The target is a galectin from the nematode Panagrolaimus davidi, or possibly a single domain of that protein. Its site is a patch of strands and neighbouring loops, approached by an 82-residue helical minibinder.

Target sequence: MTHELNVDSTYIRLVRPNDRFSITLTANYQKNIAFRIRADNQMVFVGCKGGMFRKPGENVTVNFFVQSEFDTFKISVDYTEVETAANENPFFGELQPRQELVKIIKIEVHSVDNDN

Starting binder sequence: MEEKTKEEKKEEVRDFLEEYGPLILKEYEKARKDKSPEGKYKLKKSIKNILAMIGFLLSQFPEKDRPELFKLILEWIKKRLQ

Computed backbone of the complex, before any changes:
Amino acid sequence: MTHELNVDSTYIRLVRPNDRFSITLTANYQKNIAFRIRADNQMVFVGCKGGMFRKPGENVTVNFFVQSEFDTFKISVDYTEVETAANENPFFGELQPRQELVKIIKIEVHSVDNDN
Amino acid sequence: MEEKTKEEKKEEVRDFLEEYGPLILKEYEKARKDKSPEGKYKLKKSIKNILAMIGFLLSQFPEKDRPELFKLILEWIKKRLQ
């Protein structure tokens, strides 16, 4: 299986008191890609909830803020191919992408203490 | 790469506030009503969380846009703190 969307890390250690991190998404596909970012915890702020890539090599850096102390949580990057003529991200429209065409990248984030 | 319009930036701010704002403000409202020492600690923490939300949200935009977006954030918060 070819990874049409690359993330720079699928496992992140967030050493306290650091409460911010980022991921970088890079398009590896010749067709347009729409994406959505989700966190499985309400107290993790996602700076960019989604977007579209219109050519290979495009990238975006998504910033996160961990409001509360957690041991572990997950980030999901949902993505799907879109038509070249698409003007709107289907994840944020009334007509959601077909679920069987949506691919998901999971990123584990572990918030740890660094006492020594 | 798309350049965001002023209205797109404002919509992103509103979407962010609708996603995260109600829970944070609910914790603030709850903590305000509890006058115990535990309540005072939670109130201080809730205020820090509100400020952190504002700071993080603004940091997603160029500095030139922040004054206008800050006013939008404050208006949104003011309406919810009834």

The target's strands contribute Arg20, Val44, Phe45, Val46, Gly47, Asn63, Phe64 and Phe65, and its loops add Gln42, Met43, Lys49 and Gln67. The binder faces them mainly with its first two helices. Every structure and every change in binding described here comes from computer prediction, with nothing measured at the bench.

## Leu23 to Phe

How would you rate swapping the binder's Leu23 to Phe? Most likely neutral for predicted binding, so the starting design remains the running best.

Leu23, on the first helix, rests against the target's Met43, and Phe does the same. A flexible methionine can accommodate either hydrophobic shape, and the larger ring finds no new partner.

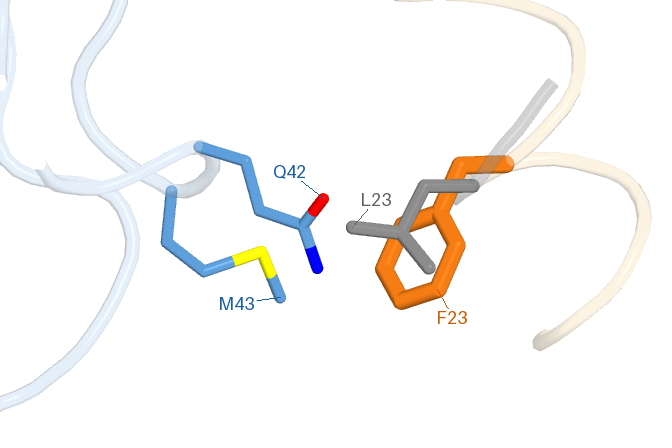
Leu23 to Phe beside the target's Gln42 and Met43, with the old side chain in gray, the new one in orange and target residues in blue. These views use one predicted model apiece and draw its polar contacts as dashes; the text counts only contacts that most of the models share.

## Phe56 to Met

Which binds more strongly, the Phe56 to Met mutant or the running best? The running best, by prediction, and we keep it.

The binder's Phe56 reaches from the second helix across the target's Phe45, Gly47, Asn63, Phe64 and Phe65. With Met, the binder cannot be placed reliably. Glycine has no side chain, so Gly47 probably leaves a shallow floor that a flat ring covers better than a slender, flexible chain.

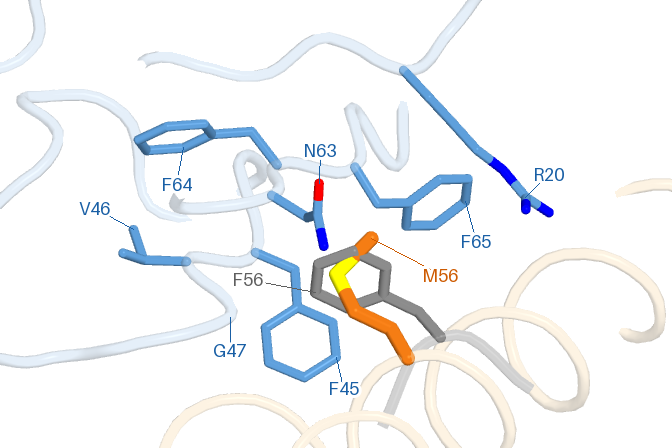
Phe56 to Met, with target residues including Phe45, Gly47, Asn63 and Phe65.

## Glu19 to Thr and Phe56 to Tyr

Is a mutant combining Glu19 to Thr with Phe56 to Tyr an upgrade or a downgrade? A predicted downgrade, and neither swap is kept.

Glu19, on the binder's first helix, forms a salt bridge with the target's Lys49, which neutral Thr cannot reproduce. Tyr56 retains a ring but brings a hydroxyl that needs room and a polar partner. The mutant's position on the target is uncertain, and either swap could be responsible.

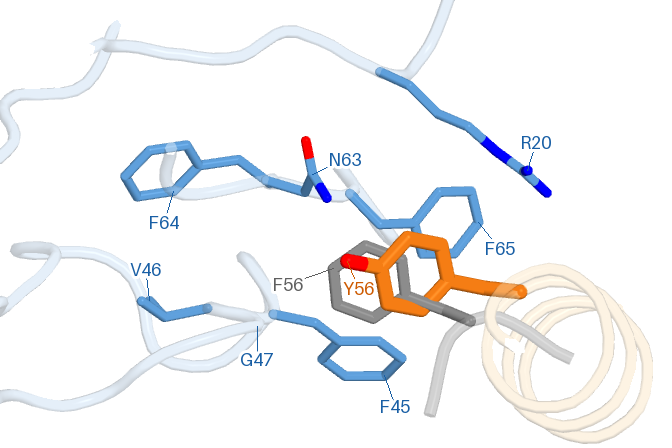
Phe56 to Tyr, with the target's Phe45, Gly47, Asn63 and Phe65 among the residues drawn.

## Tyr20 to Phe

Which way does affinity move with Tyr20 to Phe? Downward in the prediction, leaving the running best unchanged.

The binder's Tyr20 leans from the first helix against the target's Phe45 and hydrogen bonds to the backbone of Val46. Phe removes only the hydroxyl, yet no dependable binding arrangement emerges. We can infer that the hydrogen bond helps fix the helix against the target's strand.

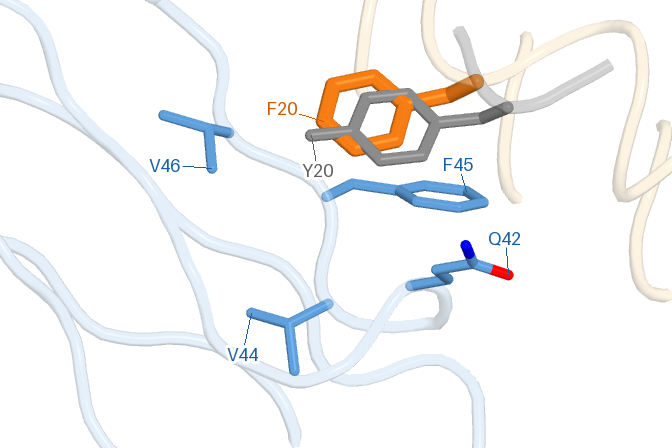
Tyr20 to Phe next to the target's Gln42, Val44, Phe45 and Val46.

## Tyr20 to Leu and Leu23 to Gln

Would you expect Tyr20 to Leu, together with Leu23 to Gln, to destabilise the complex? Yes, the modelled complex is likely less stable, and both swaps are dropped.

Leu20 has neither the ring that meets the target's Phe45 nor the hydroxyl that reaches Val46. Gln23 puts a polar amide where Leu touched the target's Met43. No clear docking results. The loss of Tyr could be enough to explain this, so we learn little about Gln23.

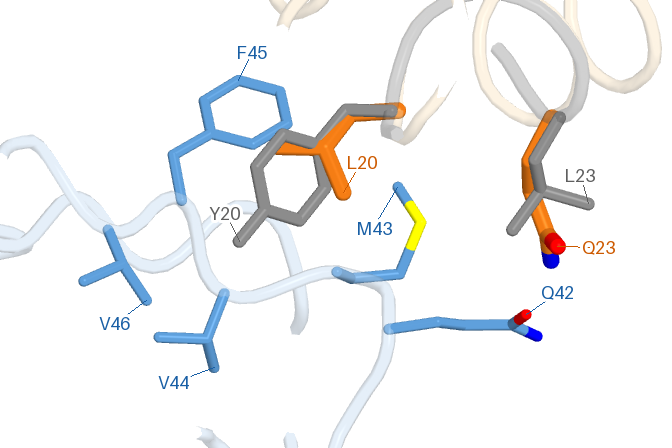
Tyr20 to Leu and Leu23 to Gln along the target's Gln42 to Val46.

## Tyr20 to Met

Is the Tyr20 to Met mutant better, worse or the same? Worse for computed binding, so Tyr stays.

Met could in principle mould itself against the target's Phe45, but it cannot replace the hydroxyl's bond to Val46, and the binder's placement is again unreliable. Phe, Leu and Met all lack that hydroxyl, which suggests that hydrophobic bulk alone is insufficient here.

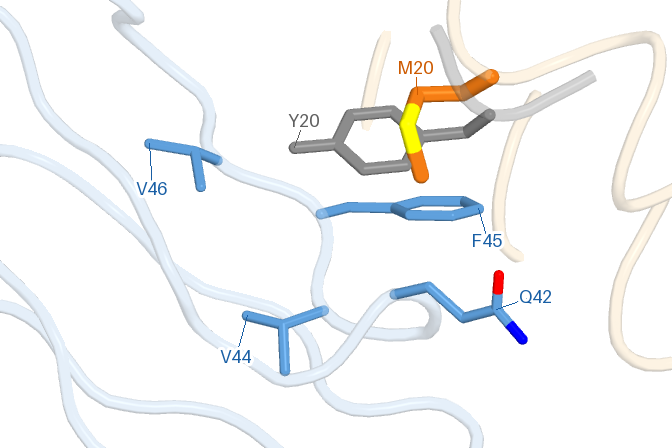
Tyr20 to Met near the target's Val44, Phe45 and Val46.

## Tyr20 to Phe and Phe56 to Tyr

What is your verdict on pairing Tyr20 to Phe with Phe56 to Tyr? Most likely harmful to predicted binding, and the starting design stands.

In effect, a hydroxyl moves from one binder ring to the other. It no longer serves the target's Val46 from position 20, and the complex takes no trustworthy shape. Since Phe20 is unfavourable alone, we can say only that Tyr56 does not rescue it.

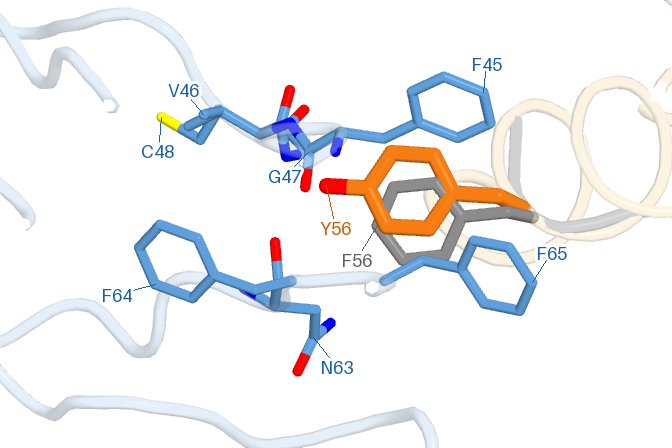
Phe56 to Tyr, with the mutant laid onto the earlier design's pose near the target's Phe45, Gly47 and Phe65.

## Ser59 to Glu

How does Ser59 to Glu rank against the running best? The mutant appears stronger in the prediction and becomes the running best.

Ser59, on the binder's second helix, only grazes the target's Arg20. Glu is longer and negatively charged, and forms a salt bridge with it. The binder's Glu19 meanwhile loses its bridge to the target's Lys49, but the new pairing seems to outweigh that loss.

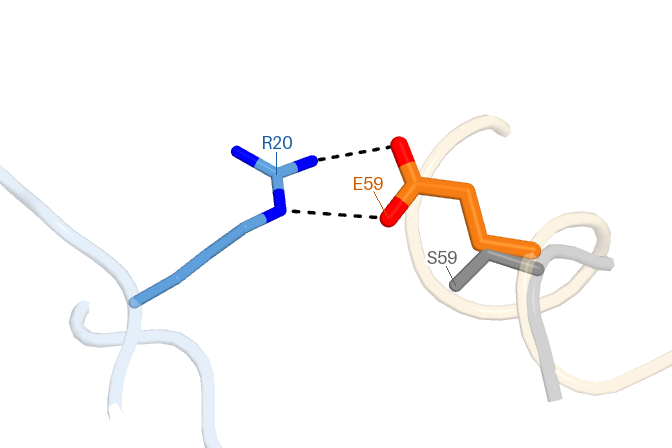
Ser59 to Glu beside the target's Arg20.

## Ile24 to Gln

Would you call Ile24 to Gln an upgrade or a downgrade? A large predicted upgrade, and Gln24 joins Glu59 in the running best.

Ile24, on the first helix, lies against the target's Phe45, whereas Gln hydrogen bonds to the target's Gln67. Amides both donate and accept hydrogen bonds, so they pair well at the border of a hydrophobic patch. Elsewhere, the binder's Asn49 gains a backbone hydrogen bond to Gln67, Phe56 reaches the target's Arg20, and Gln60 settles against its Gly47. The size of the gain may reflect this wider improvement in fit.

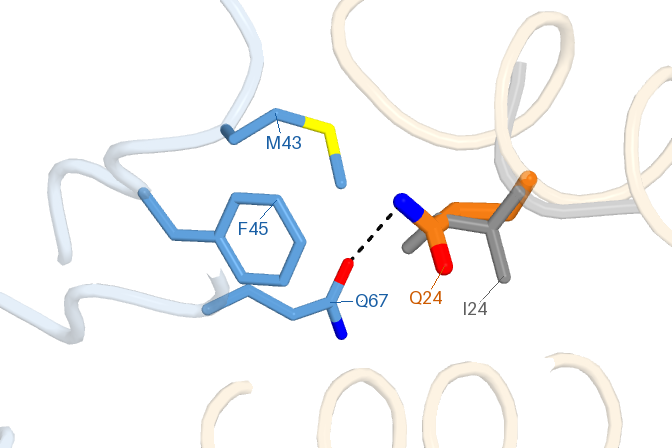
Ile24 to Gln, with the target's Met43, Phe45 and Gln67.

## Asn49 to Ala

Where does affinity go when the binder's Asn49 becomes Ala? The computed affinity falls, so the swap is left behind.

Asn49, on the second helix, touches the target's Gln67 and makes a backbone hydrogen bond to it. Ala still touches, but the bond disappears, as does the contact between the binder's Phe56 and the target's Arg20. Ala has the same backbone groups, so the effect is presumably indirect, perhaps a small shift of the helix.

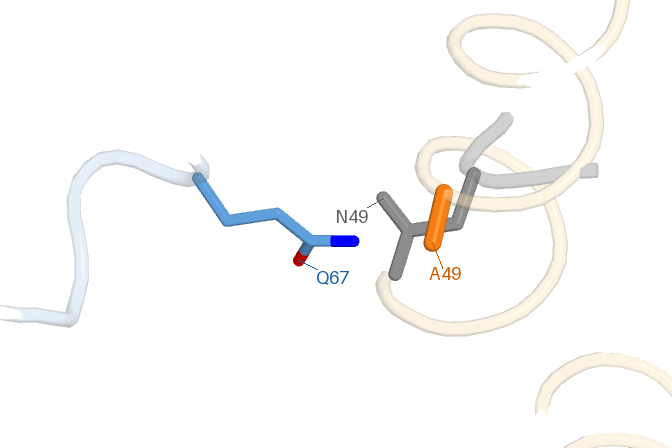
Asn49 to Ala next to the target's Gln67.

## Glu19 to Tyr and Asn49 to Gly

Should Glu19 to Tyr with Asn49 to Gly destabilise the complex? No, it is predicted to be more stable, and both swaps enter the running best.

The binder's Glu19 has no steady partner by now, while Tyr19 lies against the target's Gln42 and makes a backbone hydrogen bond to it. The binder's Tyr20 also reaches Gln42 and bonds to the backbone of Val44, and Leu23 gains contact with Met43.

Gly49 gives up the bond to the target's Gln67 and only brushes that residue and Phe45, while the binder's Phe56 loses touch with Arg20. The new contacts cluster on the first helix, but the swaps arrive together, so neither can claim the credit.

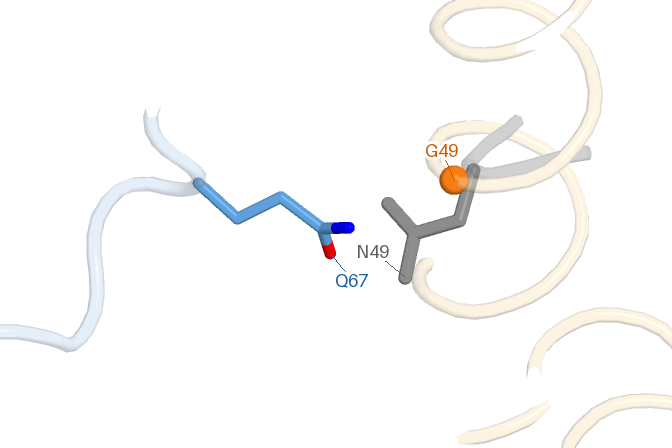
Asn49 to Gly beside the target's Gln67.

## Phe16 to Glu and Leu23 to Met

Does Phe16 to Glu with Leu23 to Met bind better, worse or the same? Far worse, by prediction, and neither is carried forward.

On the binder's first helix, Phe16 meets the target's Phe45, and Leu23 touches its Gln42 and Met43. The mutant finds no convincing seat. Met23 stays hydrophobic, whereas Glu16 puts a charge against an aromatic surface. That makes Glu the likelier cause, though it is not tested alone.

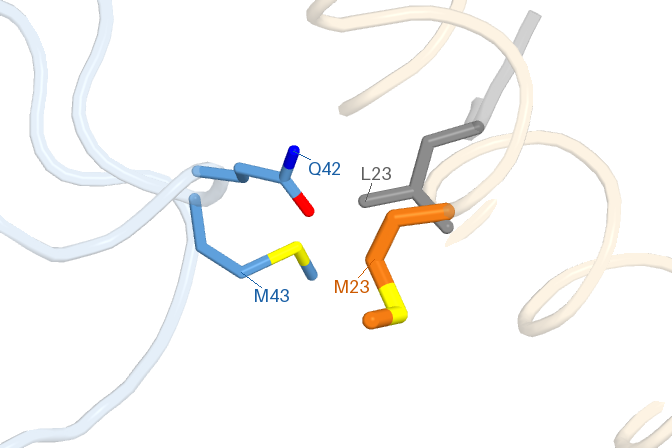
Leu23 to Met near the target's Gln42 and Met43.

## Ala52 to Gln

How should we judge Ala52 to Gln? Most likely beneficial to modelled binding, and it becomes part of the running best.

Ala52, on the second helix, touches the target's Phe65. Gln keeps that contact, and its longer chain may cover more of the ring. The binder's Gly49 gains a backbone hydrogen bond to the target's Gln67, although Leu23 slips away from the target's Met43 and Gln24 from its Phe45. With such a mixed exchange, the contacts only partly explain the gain.

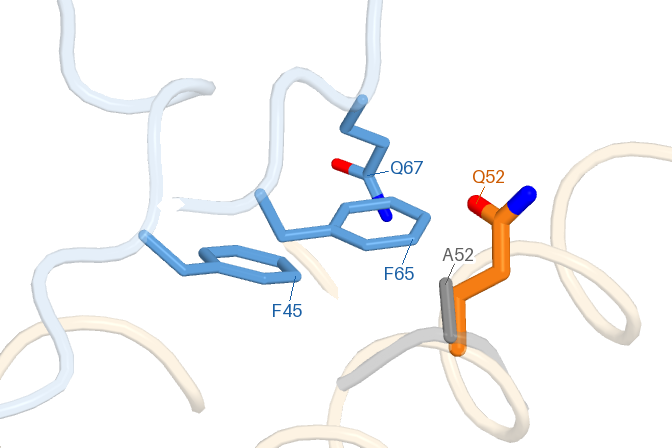
Ala52 to Gln among the target's Phe45, Phe65 and Gln67.

## Gln60 to Asn

Which holds the target more strongly, Gln60 to Asn or the running best? The prediction favours the running best, so Gln60 stays.

Asn is one carbon shorter, yet from the second helix it still touches the target's Gly47 and hydrogen bonds to Asn63. The binder even adds contacts, from Met1 to the target's Phe35 and Phe53, and from Leu23 to its Met43. These contacts do not account for the decline.

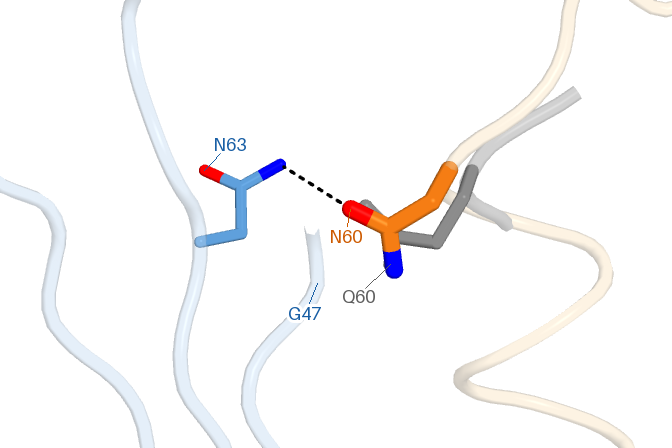
Gln60 to Asn with the target's Gly47 and Asn63.

## Phe56 to Ser

Is Phe56 to Ser a step up or a step down? A large step down in predicted binding, and it is discarded.

The binder's Phe56 now spans the target's Phe45 to Gly47 and Asn63 to Phe65. Small, polar Ser cannot cover that surface, and the binder's location becomes uncertain. Taken with the Met mutant, this points to the broad ring as an anchor.

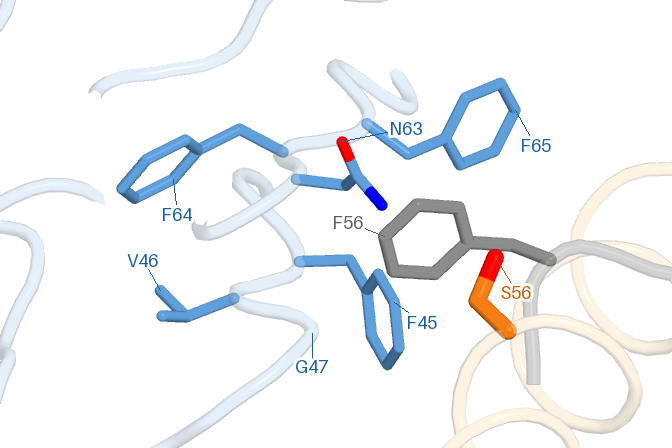
Phe56 to Ser facing the target's Phe45 to Gly47 and Asn63 to Phe65.

## Asp65 to Asn

In which direction does Asp65 to Asn move the affinity? Nowhere much, according to the prediction, so the running best is retained.

This position is on the binder's third helix, and neither residue makes steady contact with the target. Removing a charge away from the interface appears to matter little.

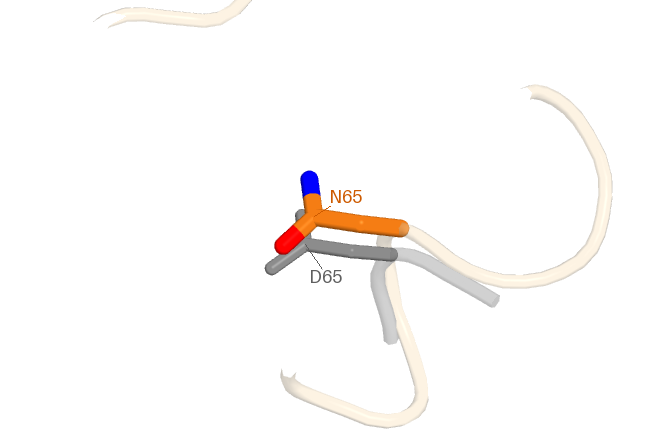
Asp65 to Asn, with no target residue close enough to be drawn.

## What the target wants

The best design overall carries Glu19 to Tyr, Ile24 to Gln, Asn49 to Gly, Ala52 to Gln and Ser59 to Glu. It is predicted to bind far better than the starting design, through a confidently modelled interface.

Final binder sequence: MEEKTKEEKKEEVRDFLEYYGPLQLKEYEKARKDKSPEGKYKLKKSIKGILQMIGFLLEQFPEKDRPELFKLILEWIKKRLQ

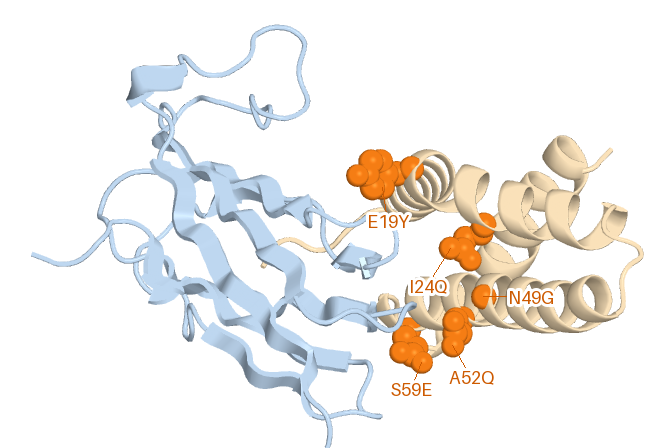
The whole final complex, with the target in pale blue, the binder in pale orange and side chains that differ from the start as orange spheres.

The predictions favour an aromatic centre. The binder's Phe56 covers the surface around the target's Gly47, while Phe16, Tyr20 and Met53 gather around the target's Phe45. Position 20 appears to need a hydroxyl as well as a ring, to bond to the target's backbone at Val44 and Val46.

Around that centre, they favour polar side chains with enough reach: Gln24 for the target's Gln67, Glu59 for its Arg20, Gln60 for its Asn63, and Gln52 alongside its Phe65. The binder's Tyr19, by the target's Gln42, and Gly49, by its Gln67, are supported only as a pair. The binder's Asp15 also bridges to the target's Lys49, though it is never varied, and position 23 accepts Leu or Phe in the starting design.

In the binder, the predictions argue against losing the hydroxyl at 20 or the ring at 56, shortening Gln60, substituting Ala for Asn49 and, less certainly, placing a negative charge at 16.